# Tuning a helical minibinder against a bacterial response regulator

The starting design is a 78-residue minibinder that lays its first and third helices against a response regulator from Actinomycetes, possibly just one domain of that protein.

Target: MTAAVLVLIVEDESVFAQAHAQYVERTAGFEVAAVVRTVQEAMRALRADDTIALVLLDMNLPDAHGLAVLQQLRASGRGCDVIAVTAARDVEVVRQAVTQGVFAYLLKPFTYASFRAKLQHYGEYRGTLEETPGCGAGRRR

Starting binder: SPREFVNEMLEFLEDIREILKEQGELEEVLDRLISKGEREVKKLSGNPEAVFKVMQRVTEEIKRETREVRRRRREAEQ

Predicted structure:
């Protein structure tokens, strides 16, 4: 049995974070590693658990732009994959996230079907990389 | 399909209601907001773009009201 893909959820509103966590848990092959509310908490969780493979990142955080988390992830050498979640079809936000290499976007609120499809595509993508499990494990670090 | 999209949006709203209930935060204002959102979504079932816009507004209203409920409770406990 292959280990589940571990997901970090970054969402400041606990009710929506819990709803998204339920979506992750309903998707075969995926599990929630942690739910955090801020950029600082997200970086702490990633440092504490190098097996986290995927970050579900709300781009509308109260203490920082989600882009700052993406930039820190890339600069730190952590190769975690990111699915960006946003409430807006802001072309500039989308373009900046693409520049930082997110795996996918989700416009919230999203359907479970849409969410599951993104996670399933991610699972297939991850399988084709032949990397060890964990954020950044297959990169030069 | 449009019907599946609407059903999933309604399911999402019910998930939110149940979570708020489990957390002891389902105040009448939040329950009414969710019910109103569900009715609007059902009325617009043939128009996914309109349903999406209603859902964005309703979820933002829920977020705002949940923060207010929590603020009032913290003040009352102090």
């Amino acid at each position: 049995m292959t280990a589940a893909v571990l997901v970090l959820i970054v969402e400041d509103e606990s009710v929506f974070a819990q709803a998204h966590a339920q979506y992750v848990e309903r998707t075969a092959g995926f599990e929630v590693a942690a739910v955090v509310r801020t950029v600082q908490e997200a970086m702490r969780a990633l440092r504490a658990d190098d097996t986290i493979a995927l970050v579900l990142l709300d781009m509308n955080l109260p203490d920082a732009h989600g882009l700052a988390v993406l930039q820190q992830l890339r600069a730190s050498g952590r190769g975690c994959d990111v699915i960006a979640v946003t409430a807006a079809r802001d072309v500039e936000v989308v373009r900046q996230a693409v520049t930082q290499g997110v795996f996918a976007y989700l416009l919230k609120p999203f359907t479970y079907a849409s969410f599951r499809a993104k996670l399933q595509h991610y699972g297939e993508y991850r399988g084709t990389l032949e990397e060890t499990p964990g954020c950044g494990a297959g990169r030069r670090r | 399909s449009p019907r599946e999209f609407v059903n999933e949006m309604l399911e999402f709203l019910e998930d939110i209601r149940e979570i708020l209930k489990e957390q002891g935060e389902l105040e009448e204002v939040l329950d009414r907001l969710i019910s109103k959102g569900e009715r609007e979504v059902k009325k617009l079932s043939g128009n996914p773009e309109a349903v999406f816009k209603v859902m964005q507004r309703v979820t933002e209203e829920i977020k705002r009201e949940t923060r207010e409920v929590r603020r009032r409770r913290r003040e009352a406990e102090q």

All structures and effects here are computed, not measured, and real binding may differ.

The binder's Ile16, Ile19, Leu20, Thr59 and Ile62 cover a hydrophobic patch around the target's Val15 and Phe16. Nearby, binder residues Phe52, Met55 and Gln56 meet the target's Pro109 loop, while Lys63, Arg67 and Arg70 face its acidic Asp12 and Glu13. Each variant is built on the template, the best design so far, and compared with it.

## 1. F52Y/R70Q

What happens to affinity when F52Y/R70Q enters the binder?

Prediction: It falls. Binder Phe52 rests on target Pro109, and binder Arg70 forms a salt bridge with target Glu13. The variant adds a hydroxyl to the first and neutralizes the second. It has no reliable pose, and either change could be responsible.

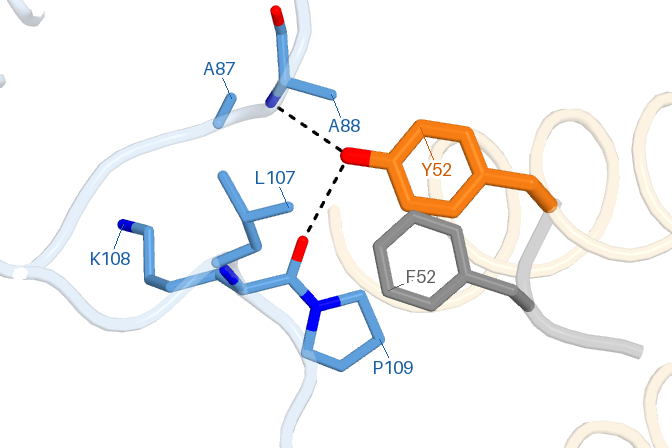
F52Y near target Leu107 and Pro109, with the old side chain gray, the new one orange and target residues blue. Only one of the repeated predictions is pictured each time, with dashes for its possible hydrogen bonds; a bond that most other predictions lack is treated as absent in the text.

## 2. F5W

Suppose F5W were present. Would this be a poorer binder?

Prediction: Yes, a poorer one. Phe5, on the binder's first helix, lies against target Thr111. Tryptophan's larger ring system may not fit there, though no dependable complex emerges to check this.

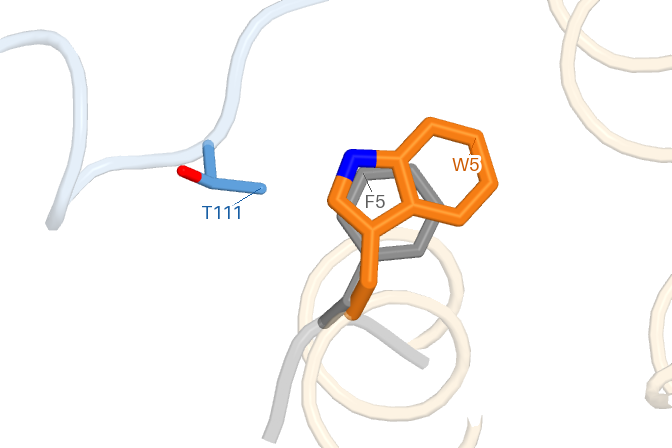
F5W beside target Thr111.

## 3. F12L/Q56N

Would F12L/Q56N compromise the binder's hold?

Prediction: Very likely, and severely. Binder Phe12 only grazes the target, whereas binder Gln56 hydrogen-bonds to the backbone of target Ala87. The shorter asparagine might not reach, but the placement is uncertain and the leucine may share the blame.

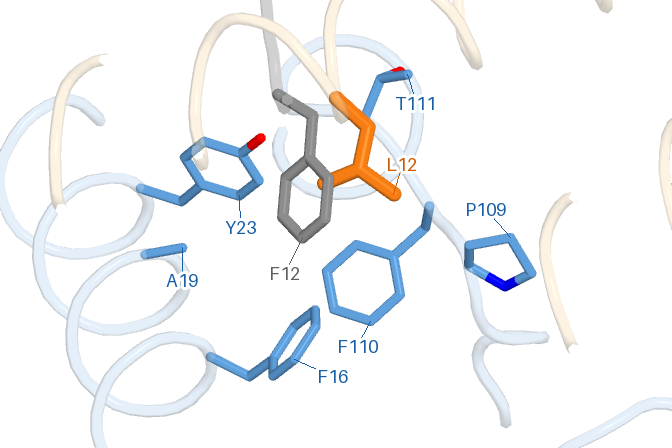
F12L near target Phe16, Tyr23 and Pro109.

## 4. E8D/I62V

After E8D/I62V, does the binder bind more or less avidly?

Prediction: Less avidly, it seems. Binder Glu8 hydrogen-bonds to target Thr111, and binder Ile62 sits against target Phe16. Each loses a carbon, which could loosen either contact, but the variant's position is unresolved.

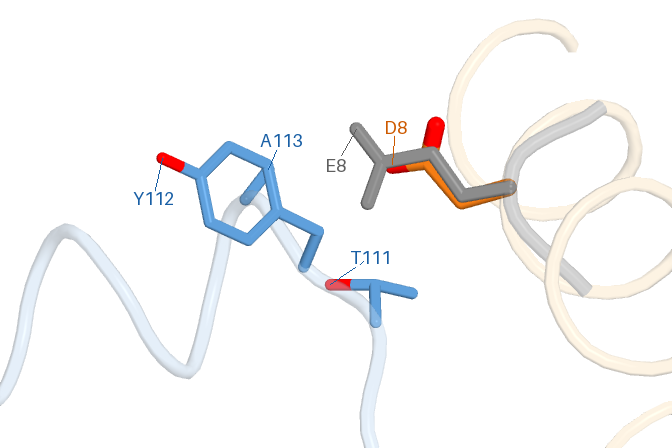
E8D beside target Thr111, Tyr112 and Ala113.

## 5. E11A/L20F

Does the E11A/L20F variant outperform the template?

Prediction: No, it badly underperforms and has no convincing pose. Binder Glu11 merely brushes target Arg26, while binder Leu20 nestles against target Val15. A rigid ring could crowd that valine, although the substitutions are not tested separately.

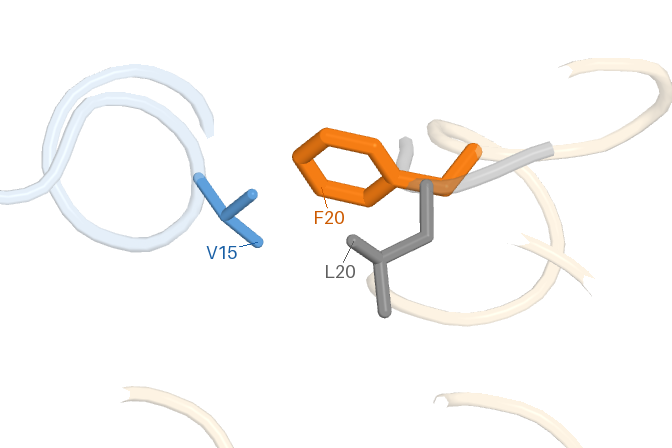
L20F near target Val15, with the variant overlaid on the earlier pose.

## 6. Q23L/Q56M

How does affinity respond to Q23L/Q56M?

Prediction: It drops. Binder Gln23 sits at the fringe, near target Ser14 and Val15. Methionine at binder position 56 keeps roughly glutamine's length but cannot donate a hydrogen bond to target Ala87. That is a possible cost, with no trustworthy pose to support it.

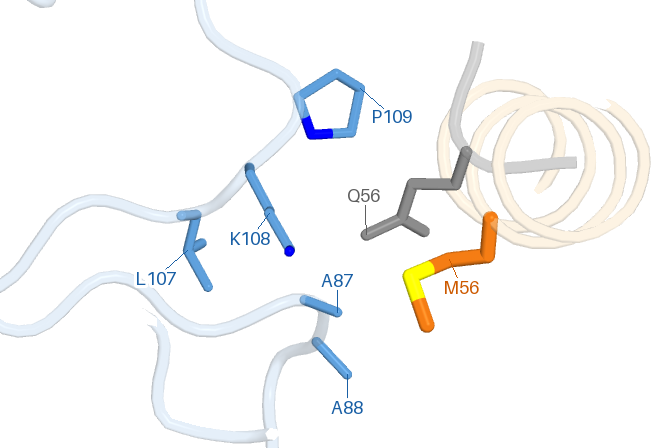
Q56M near target Ala87 and Pro109.

## 7. I19Y/F52E

Would a binder carrying I19Y/F52E be a poorer one?

Prediction: Yes, far poorer. Binder Ile19 fits against target Val15, Gln18 and Ala19, and binder Phe52 covers target Pro109. Extra bulk at one site and a charge at the other may both disturb nonpolar packing. The model cannot place this variant with confidence.

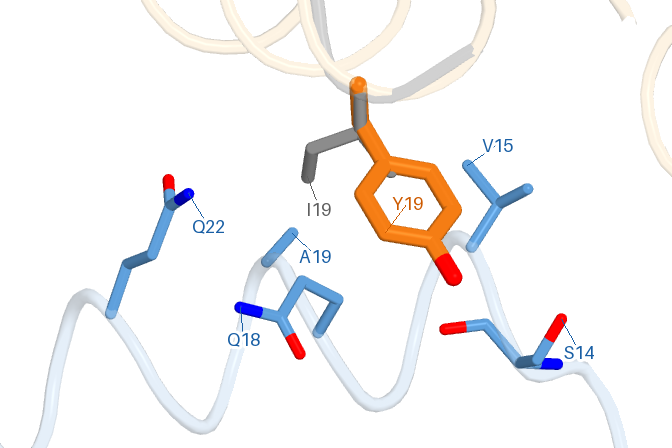
I19Y near target Val15, Gln18 and Ala19, with the variant overlaid on the earlier pose.

## 8. Q56D

Is Q56D likely to weaken the binder's grip?

Prediction: Yes, drastically. This substitution stands alone, so binder position 56 evidently matters. No firm pose remains, but aspartate is short, charged and unable to donate a hydrogen bond. Together with the asparagine and methionine variants, this suggests that glutamine's reach and amide both suit the site beside target Ala87 and Pro109.

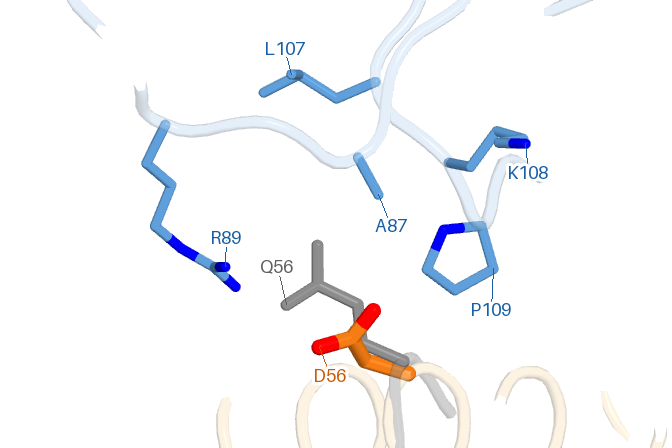
Q56D near target Ala87, Lys108 and Pro109.

## 9. E11D/R70W

With E11D/R70W, is binding more or less avid?

Prediction: Much less avid. Binder Glu11 is peripheral, but binder Arg70 engages target Glu13 and Ser14. A bulky tryptophan may suit this polar edge poorly, though the paired changes and unsettled pose leave the cause open.

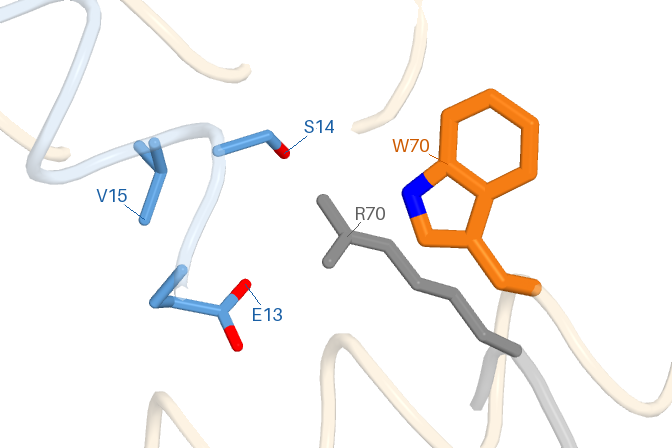
R70W near target Glu13, Ser14 and Val15.

## 10. Q23K

Does Q23K beat the template at binding?

Prediction: Yes, it does. Where binder Gln23 hardly reached the target, lysine lies against target Val15, presumably using the hydrocarbon stretch of its side chain. Binder Glu22 also gains a hydrogen bond to target Gln18. This variant becomes the template.

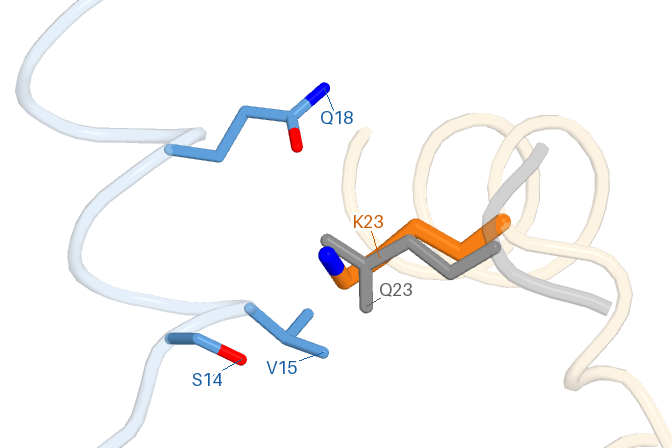
Q23K near target Ser14, Val15 and Gln18.

## 11. M55I

What does M55I do to affinity?

Prediction: It falls sharply. Binder Met55 lies against target Pro109. Isoleucine is also hydrophobic, but it branches close to the backbone and probably cannot follow methionine's flexible path. No credible complex is found.

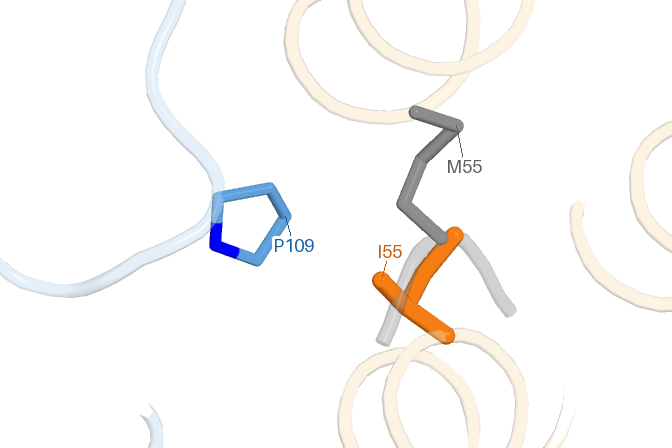
M55I beside target Pro109.

## 12. F52V/R67F

Suppose the binder had F52V/R67F. Would it bind less well?

Prediction: Yes, much less well. Binder Phe52, which meets target Leu107 in this template, becomes a valine that only skims target Arg89. Phenylalanine at binder position 67 gives up the salt bridge to target Asp12 and finds no lasting partner. Gains elsewhere, including binder Phe12 against target Phe16, apparently cannot compensate.

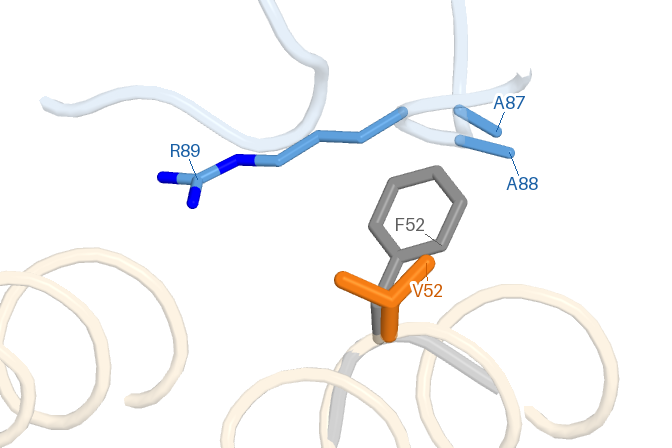
F52V near target Ala87 and Arg89, with the old binder overlaid on the new pose.

## 13. R67K/R70E

Would R67K/R70E compromise the hold on the target?

Prediction: Unlikely; the hold probably tightens. Binder Lys67 keeps the salt bridge to target Asp12 and adds packing against Glu13. Binder position 70 reverses charge and trades target Glu13 and Ser14 for a salt bridge with Arg37, so this edge can accommodate both charges.

Elsewhere, binder Phe52 returns to target Pro109 and binder Phe12 settles on target Phe16, while binder Glu22 loses its hydrogen bond. Neither substitution can take sole credit, and both join the template.

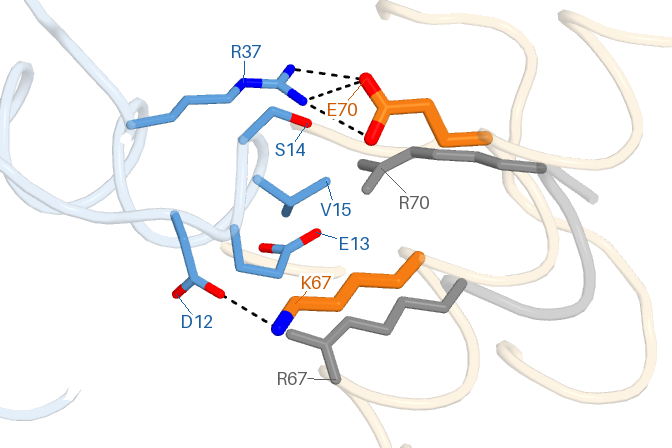
R67K/R70E near target Asp12, Glu13 and Arg37.

## 14. T66V/K67R

After T66V/K67R, is the target bound more or less avidly?

Prediction: Far less avidly. Binder Thr66 hydrogen-bonds to target Glu13, and valine, lacking the hydroxyl, can only rest against it. Arginine at binder position 67 now scarcely reaches target Asp12, although it formed a salt bridge in earlier templates, so context seems to matter. Binder Glu70 also ends up near the like-charged target Glu13.

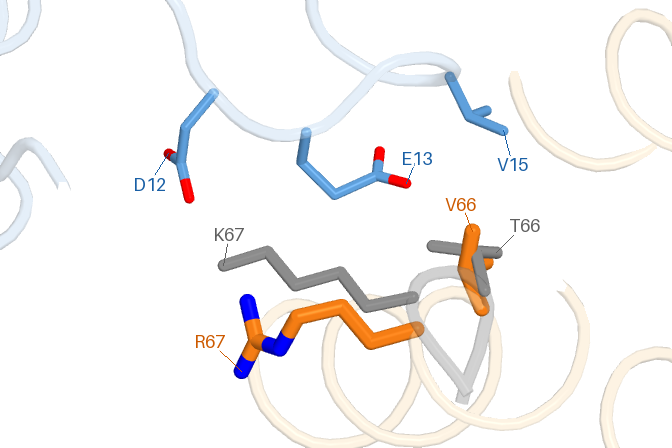
T66V/K67R near target Asp12, Glu13 and Val15.

## 15. I19V/L20R

Does the I19V/L20R variant bind better than the template?

Prediction: No, much worse, with no clear docking position. Binder Ile19 and Leu20 both enclose target Val15. Shrinking one and charging the other plausibly spoils that hydrophobic cover.

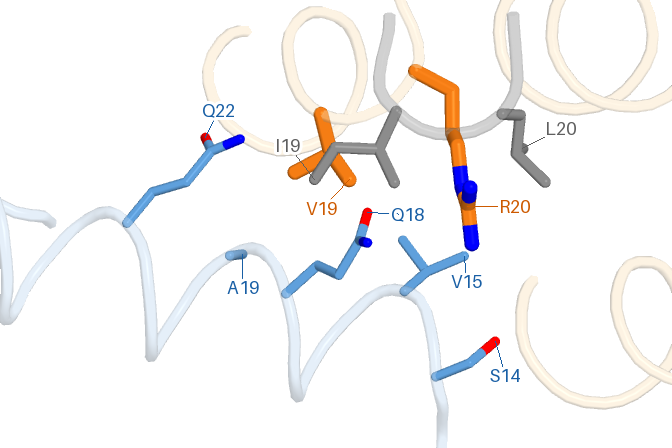
I19V/L20R near target Val15, Gln18 and Ala19.

## 16. F5Y/T59S

What happens to affinity when F5Y/T59S is introduced?

Prediction: It rises. Binder Tyr5 still lies on target Thr111, and binder Ser59 still meets target Phe16, so these contacts do not explain the gain. Binder Gln56 regains a hydrogen bond to the backbone of target Lys108, lost in variant 13, which may contribute. Both substitutions are carried forward.

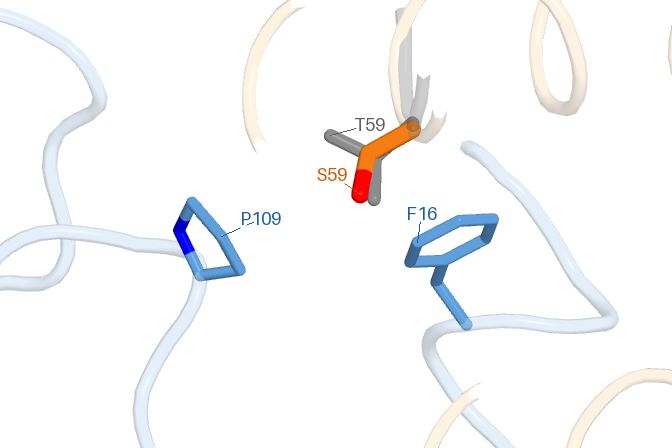
T59S near target Phe16 and Pro109.

## 17. M9N/K63H

Would M9N/K63H make this a poorer binder?

Prediction: Yes, by a wide margin. Binder Met9 packs against target Phe110 and Thr111, whereas the smaller, polar asparagine just grazes Thr111. Binder Lys63 reaches across target Phe16 and Glu13 to pair with target Glu11. Histidine, shorter and mostly neutral, keeps only the Glu13 contact. New polar links from binder Asp15 to target Tyr23 and Arg26 do not appear to offset these losses.

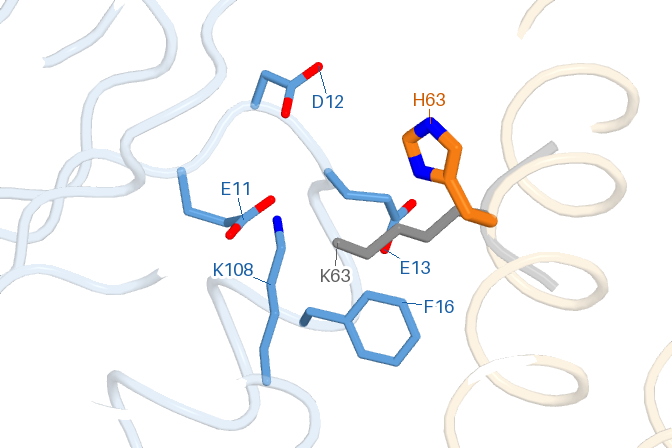
K63H near target Glu11, Glu13 and Phe16.

## 18. K67I/E70Q

Is the binder's hold likely to suffer from K67I/E70Q?

Prediction: Yes, heavily. Neutralizing these binder positions removes the salt bridges to target Asp12 and Arg37. Binder Gln70 hydrogen-bonds to target Ser14 instead, binder Ile67 has little contact, and the whole pose shifts. The charge pairs may help keep the third helix in register.

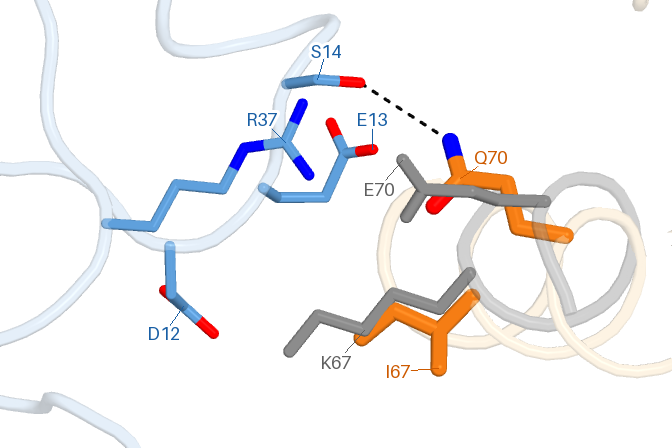
K67I/E70Q near target Asp12, Ser14 and Arg37.

## 19. E8G/D15L

Following E8G/D15L, does the binder bind more or less avidly?

Prediction: More avidly, it seems. Glycine gives up binder Glu8's hydrogen bonds to target Thr111 and the backbone of Tyr112 and Ala113. Meanwhile, binder Asp15, which made little contact, becomes a leucine packed against target Ala19 and Tyr23. The wider hydrophobic cover plausibly outweighs the lost bonds, though neither change is isolated. Both are kept.

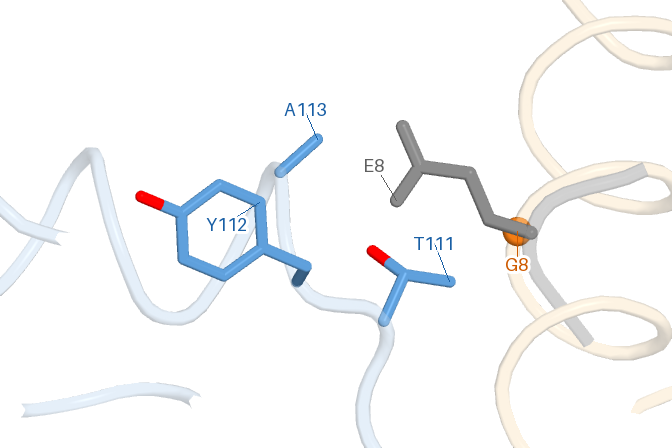
E8G beside target Thr111, Tyr112 and Ala113.

## What this target wants from a binder

The best design is variant 19, carrying F5Y/E8G/D15L/Q23K/T59S/R67K/R70E. It is predicted to bind far better than the start, with a confidently modelled interface.

Final binder: SPREYVNGMLEFLELIREILKEKGELEEVLDRLISKGEREVKKLSGNPEAVFKVMQRVSEEIKRETKEVERRRREAEQ

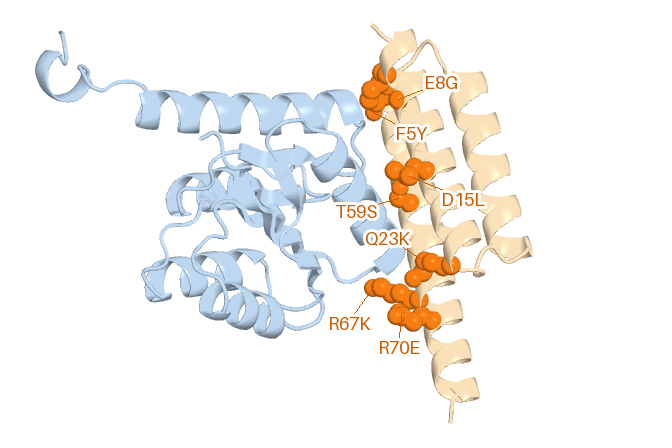
The final complex, with the target pale blue, the binder pale orange and side chains that differ from the start as orange spheres.

The predictions favor close-fitting hydrophobic cover over the target's Val15, Phe16, Ala19 and Tyr23. The binder supplies it through Phe12, Leu15, Ile16, Ile19, Leu20 and Ile62, with Lys23 at the rim and a small Ser59 beside target Phe16.

Along the target loop around Pro109 and Thr111, the models prefer binder Tyr5, Phe52, flexible methionines at 9 and 55, and glutamine at 56. At the charged edge, they favor binder Lys63, Lys67 and Glu70 opposite target Glu11, Asp12 and Arg37 respectively, with binder Thr66 hydrogen-bonding to target Glu13.

The clearest binder changes to avoid, each predicted to hurt on its own, are tryptophan at 5, isoleucine at 55 and aspartate at 56. Paired substitutions also argue, less directly, against adding bulk or charge at 19 and 20, shrinking 52, or stripping the charges from 63, 67 and 70.